# Fitting a minibinder to a DUF302 protein

A lone tryptophan marks this site, a patch of helices, strands and loops on the DUF302 domain-containing protein of Mycolicibacterium fortuitum. Nothing here comes from an assay: structures and binding effects are all a model's predictions.

The target, possibly one domain of the protein: MTEPTITEHLVRRVQVPLPGPYGDVRERYEHLVPVVDAAAFAAAKDWAATLEVAKSLAPHGFMRYFSTDVTAAMTGSTTVRPTALYLMGNHTIAERMYRHDPAVMLHAPLRVVICQSVAGGTTMVLDRPSQLFASYGNPAIAEVGVHLDGLVAALVSALGGDPSALRS

The starting 69-residue binder: SLEVMLLREAKALVLFAPLVLLAPAGGADRERIKRRMNETMARFDVEIGRAERRNRRERAARGLPPEPQ

Backbone model:
């Protein structure tokens, strides 16, 4: 194939109210989703050891590959609300998709926002993984996308939010 | 600063891919991927440090306090 192709797909943006003020929600999230320990993974000698490292270091299935306080970057804007941006994922889960199609790196790790909403509450925002990974035209990739919905739902529940938008 | 934030995001994305590749690798391939990953991370750390120093100099020239780290 020498011509570009276009894929159009459904995106379901999930916006979940979480209990508590922004700072408290950030702290709880960051506790549940630890920073990736690249050295621990590099030290693992084989795939079985790598999976054990991931299980130990990512109790809710996710690690943070990137975290930033977007609020500080937007200093000077009169409309800035407290906002944090994260790249969260699990490269051992992503490998299950990457082996079929490297293009999945467009959506892995997952991009997550935690922010103060217009109404003043705290909201976690992401695009639903199953919808994103269904777009690659491969049932094995789509199945991992559904698995990721389950992990996000469990994380949302552990944060005290309603996981229902991730379970339908 | 925006420059520092973008470099840190780029570093994170560049880290994720070699970790995916490292998972099934063994032997010489594993060591090569590990070495490449470490070298790339070190280069990002240098560039982030340069960007942080540049941002501190620019803020000082404008009479502003340093940003928190």

Each mutant is built on and compared with the working design, the best so far. The starting binder has no reliable pose, so its contacts are unknown.

## The binder's first helix and adjoining loop

Q: What happens when binder Glu9, in the first helix, goes to Ala?

A: Predicted binding stays about level, and the edit is not kept. Ala9 does settle against target Phe66, on a strand, but a methyl group offers little surface to bury.

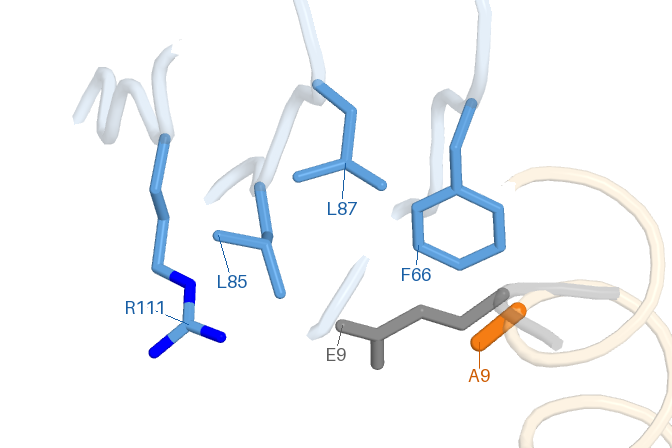
Glu9 to Ala near target Phe66 and Leu87, with the old side chain gray, the new one orange and target residues blue. The close-ups each come from a single predicted structure, whose polar contacts are dashed; only those that persist from model to model count as bonds in the text.

Q: And Glu9 to Asp, a shorter acid?

A: The modelled interaction gets weaker, with no dependable pose. Aspartate's poor fit to helices may contribute.

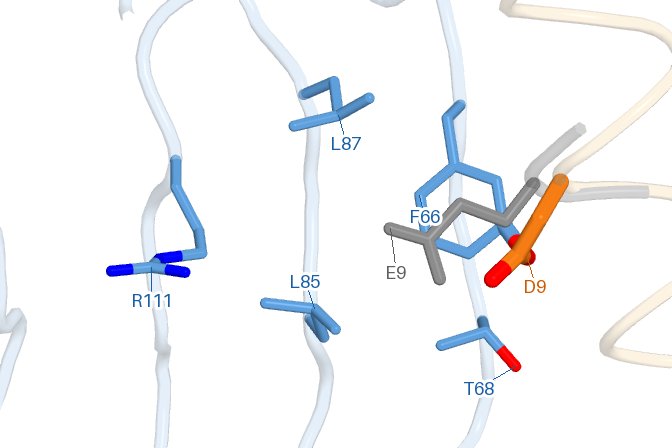
Glu9 to Asp, with target Phe66, Thr68 and Leu87.

Q: How does binder Phe16 to Val fare, further along the helix?

A: It is predicted to weaken binding. Neither version docks reliably, so contacts offer no explanation.

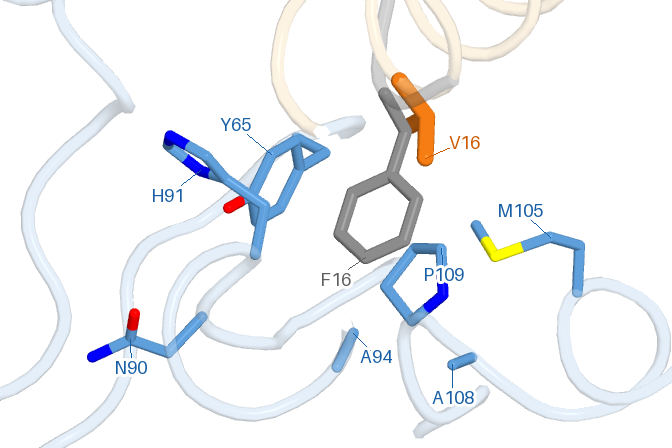
Phe16 to Val, with target Tyr65, His91 and Met105.

Q: What about binder Leu19 to Ile, a turn later?

A: Predicted binding weakens and the placement stays uncertain. Isoleucine branches closer to the backbone, which may suit this helix less.

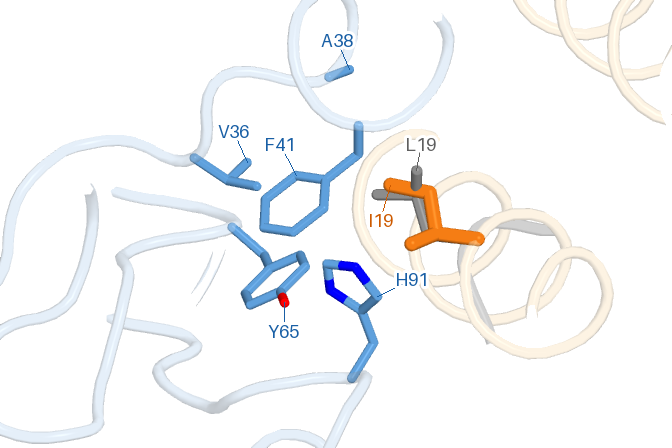
Leu19 to Ile, with target Ala38, Phe41 and His91.

Q: What does binder Pro24 to Asn do in the loop after the helix?

A: The modelled interaction hardly moves. Asn24 rests against target Glu95 without apparent benefit, and proline stays.

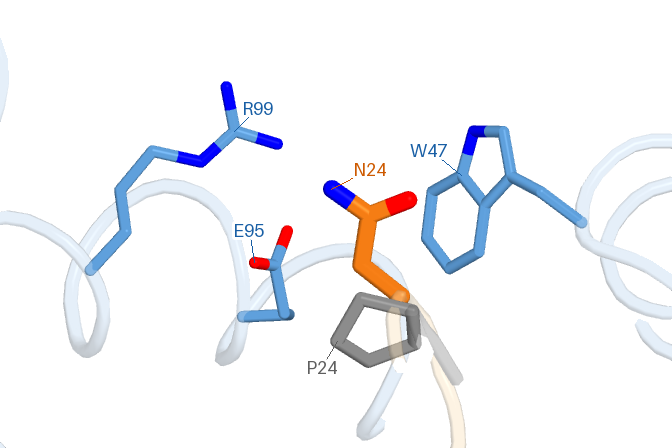
Pro24 to Asn, with target Trp47, Glu95 and Arg99.

Q: What if binder Glu9 to Lys comes with Leu15 to Phe, in the same helix?

A: The pair is predicted to weaken binding. No trustworthy pose emerges, and neither edit can be blamed alone.

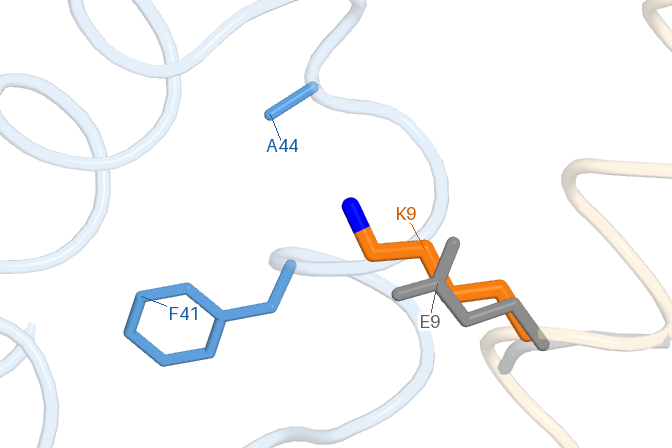
Glu9 to Lys near target Phe41 and Ala44, with the old binder laid onto the new pose.

Q: How about binder Glu9 to Tyr?

A: The modelled interaction gets stronger, and this becomes the working design. Tyr9 lies against target Phe66 and Leu87. An aromatic ring probably covers this greasy strand surface better than small alanine or a charged side chain can.

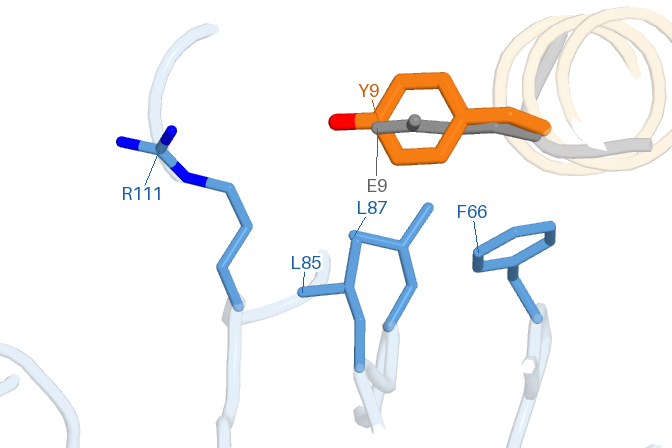
Glu9 to Tyr, with target Phe66, Leu85, Leu87 and Arg111.

Q: Binder Phe16 now nestles among target Tyr65, His91, Ala94, Met105, Ala108 and Pro109. What does Phe16 to Ile do?

A: Predicted binding gets much weaker, and the reliable pose is lost. Isoleucine, like valine, is hydrophobic but probably too small and wrongly shaped to replace the ring in this pocket.

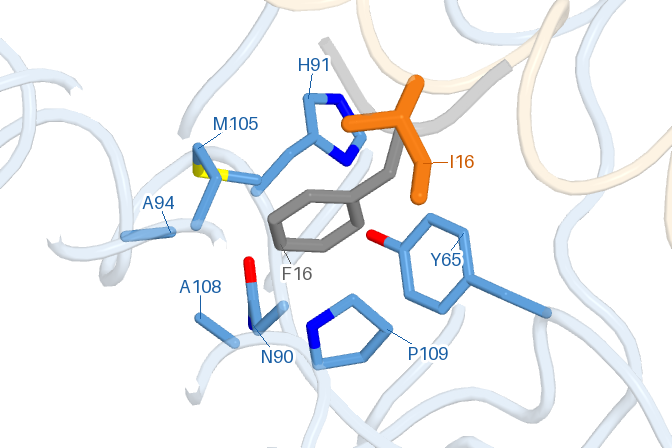
Phe16 to Ile, with target Tyr65, His91, Met105 and Pro109.

## Binder positions off the contact surface

Q: Binder Leu6, in the first helix, and Arg36, in the second, make no lasting target contact. What follows from Leu6 to Gln with Arg36 to Ser?

A: Together they are predicted to strengthen binding, and both carry forward. Neither new residue holds a contact, but binder Lys34 gains a hydrogen bond to the backbone of target Ala42. The effect may be indirect, and the credit cannot be divided.

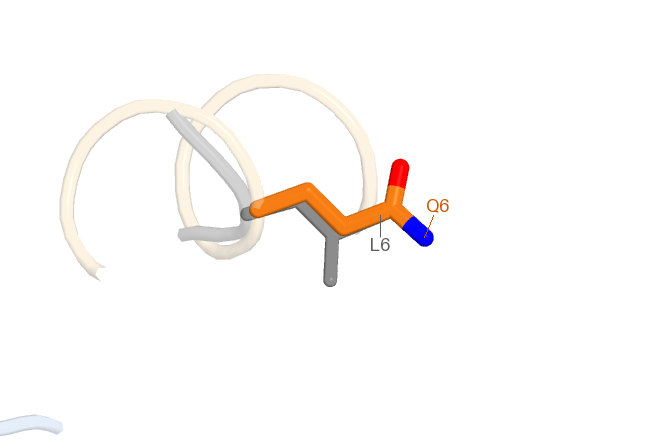
Leu6 to Gln, with no target residue close enough to draw.

Q: Binder Pro18 also has no steady partner on the target. What about Pro18 to Phe?

A: The modelled interaction gets much stronger, and Phe18 joins the working design. It has no steady partner either, so contacts do not explain the gain. Proline lacks the backbone NH that helices use for hydrogen bonding, and replacing it may steady the helix bearing Phe16.

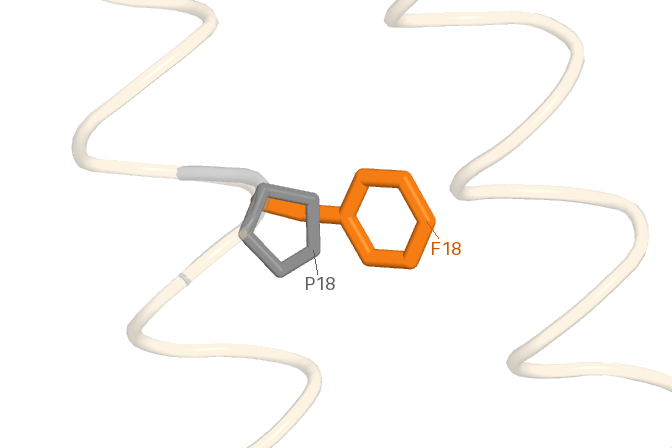
Pro18 to Phe, with no target residue near enough to show.

## The helix face along target His91

Q: Binder Leu19 leans on target His91. What comes of Leu19 to Gly?

A: Predicted binding weakens sharply. Gly19 only grazes His91. Binder Phe16 picks up target Asn90, and binder Ala23 replaces Pro24 against target Glu95. Glycine probably costs both packing and helix stability.

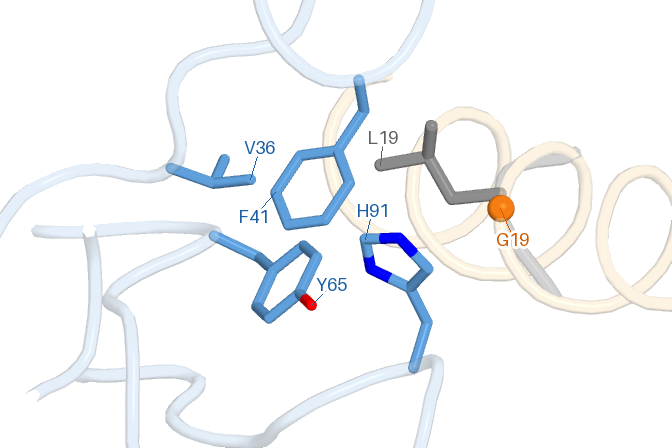
Leu19 to Gly, with target Phe41, Tyr65 and His91.

Q: Binder Phe16 still occupies the pocket lined by target Tyr65, His91 and Met105. How does Phe16 to Lys fare?

A: The modelled interaction becomes far weaker, leaving no credible pose. Lysine gives up the ring, as valine and isoleucine do, and would also bring charge into a largely nonpolar pocket.

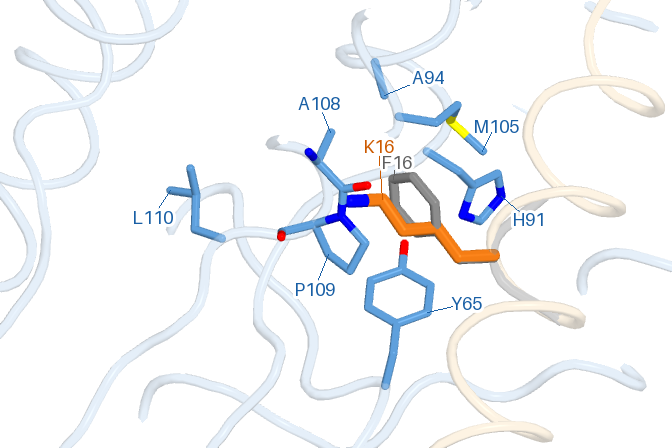
Phe16 to Lys laid onto the earlier design's pose, with target Tyr65, His91 and Met105.

Q: Binder Met5 touches target Thr68, and Leu19 touches His91. What about Met5 to Asp plus Leu19 to Met?

A: This mutant is predicted to weaken binding. Asp5 hydrogen-bonds to Thr68, while Met19 keeps His91 and reaches target Ala38 and Phe41. New contacts need not repay the cost of shielding a charge or ordering a flexible chain, though either edit could be responsible.

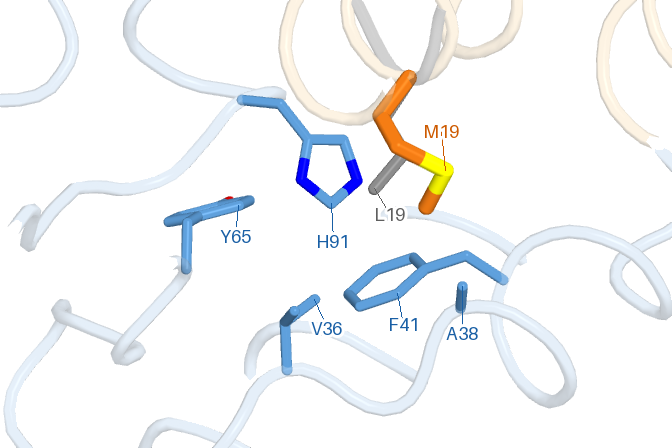
Leu19 to Met, with target Ala38, Phe41 and His91.

## The second helix and its surroundings

Q: Binder Leu22, late in the first helix, brushes target Phe41 and Ala42. Binder Arg30, in the second, hydrogen-bonds to target Thr50 and the backbone of Ala44 and Lys45, and packs against Lys45 and Asp46. What do Leu22 to Phe and Arg30 to Lys do?

A: The modelled interaction gets weaker. Phe22 sits on Ala42, and Lys30 retains only the Ala44 bond. Lysine's amine probably cannot span this loop like arginine's broad guanidinium group, although Phe22 may also contribute.

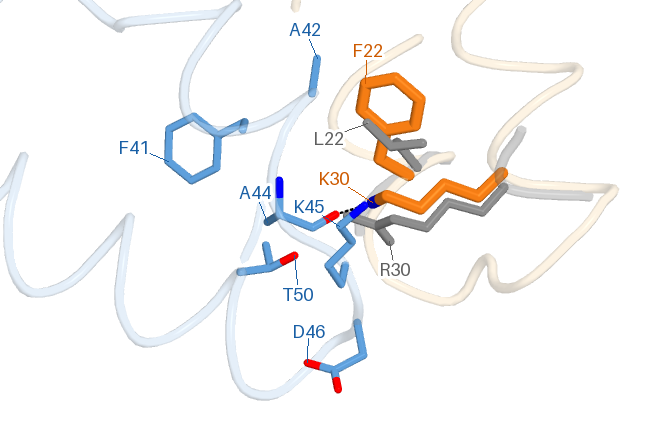
Arg30 to Lys and Leu22 to Phe, with target Ala42, Ala44, Lys45 and Thr50.

Q: Starting from that same network, what does Arg30 to Tyr do alone?

A: It is predicted to weaken binding. Tyr30 hydrogen-bonds to the backbone of target Phe41, Ala42 and Ala44 and packs against Ala44, while binder Ala23 gains target Glu95. Like lysine, it loses Lys45, Asp46 and Thr50, suggesting those contacts matter.

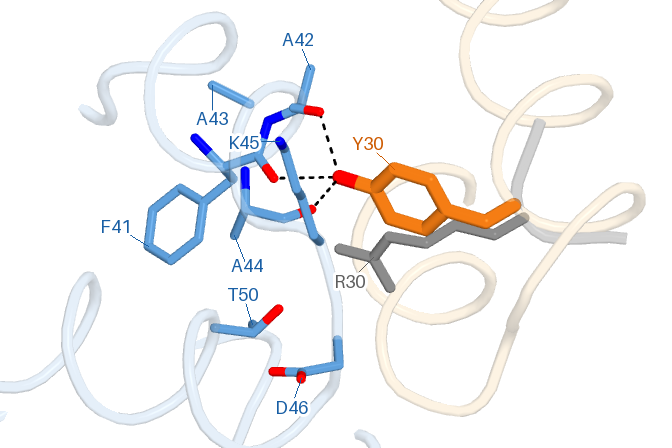
Arg30 to Tyr, with target Phe41, Ala42, Ala44 and Thr50.

Q: Binder Arg59, far along the second helix, has no persistent target contact. What about Arg59 to His?

A: Predicted binding is essentially unchanged, and arginine stays. His59 makes no lasting contact either, which fits a position outside the interface.

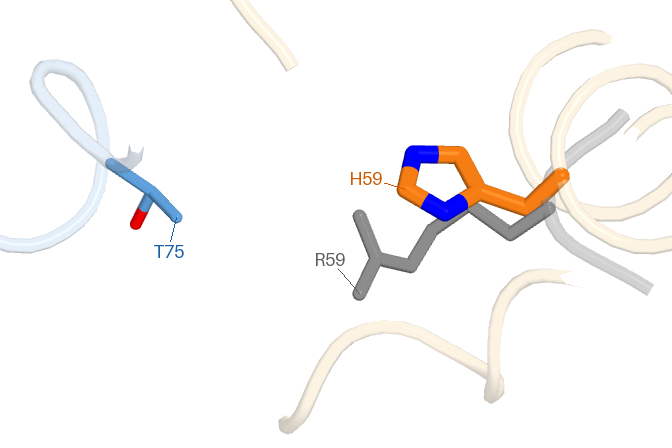
Arg59 to His, with target Thr75.

## What this target wants

The best design overall carries Leu6 to Gln, Glu9 to Tyr, Pro18 to Phe and Arg36 to Ser. Its predicted binding is far stronger than the start's, with a confidently modelled interface.

Its sequence: SLEVMQLRYAKALVLFAFLVLLAPAGGADRERIKRSMNETMARFDVEIGRAERRNRRERAARGLPPEPQ

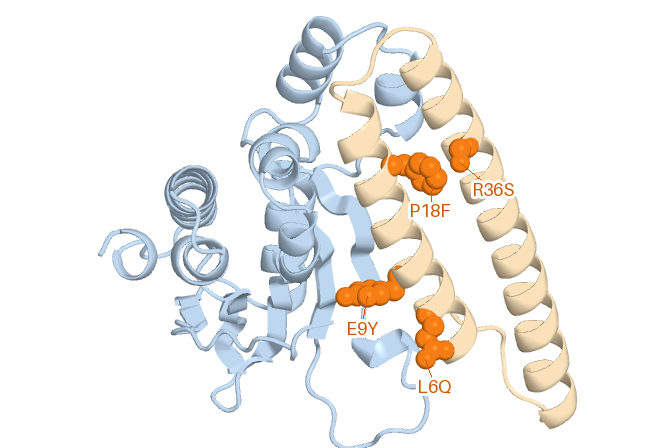
The final complex, with the target pale blue, the binder pale orange and side chains that differ from the start as orange spheres.

The predictions favor a largely nonpolar helix face. It needs an aromatic ring at binder position 16, in the pocket around target Tyr65, His91 and Met105, and does best with Tyr9 over target Phe66 and Leu87, and Leu19 against His91. Binder Leu13, Val20 and Ala23, never edited, extend that face across target Pro109, Tyr98 and Trp47.

At the polar edge, the predictions favor binder Arg30 gripping the target from Ala44 to Thr50, with binder Lys34 bonded to the Ala42 backbone. They disfavor charge at binder position 9, smaller or charged residues at 16, glycine or isoleucine at 19, and tyrosine at 30. Above all, keep the ring at 16 and avoid proline at 18, even though that position makes no steady contact.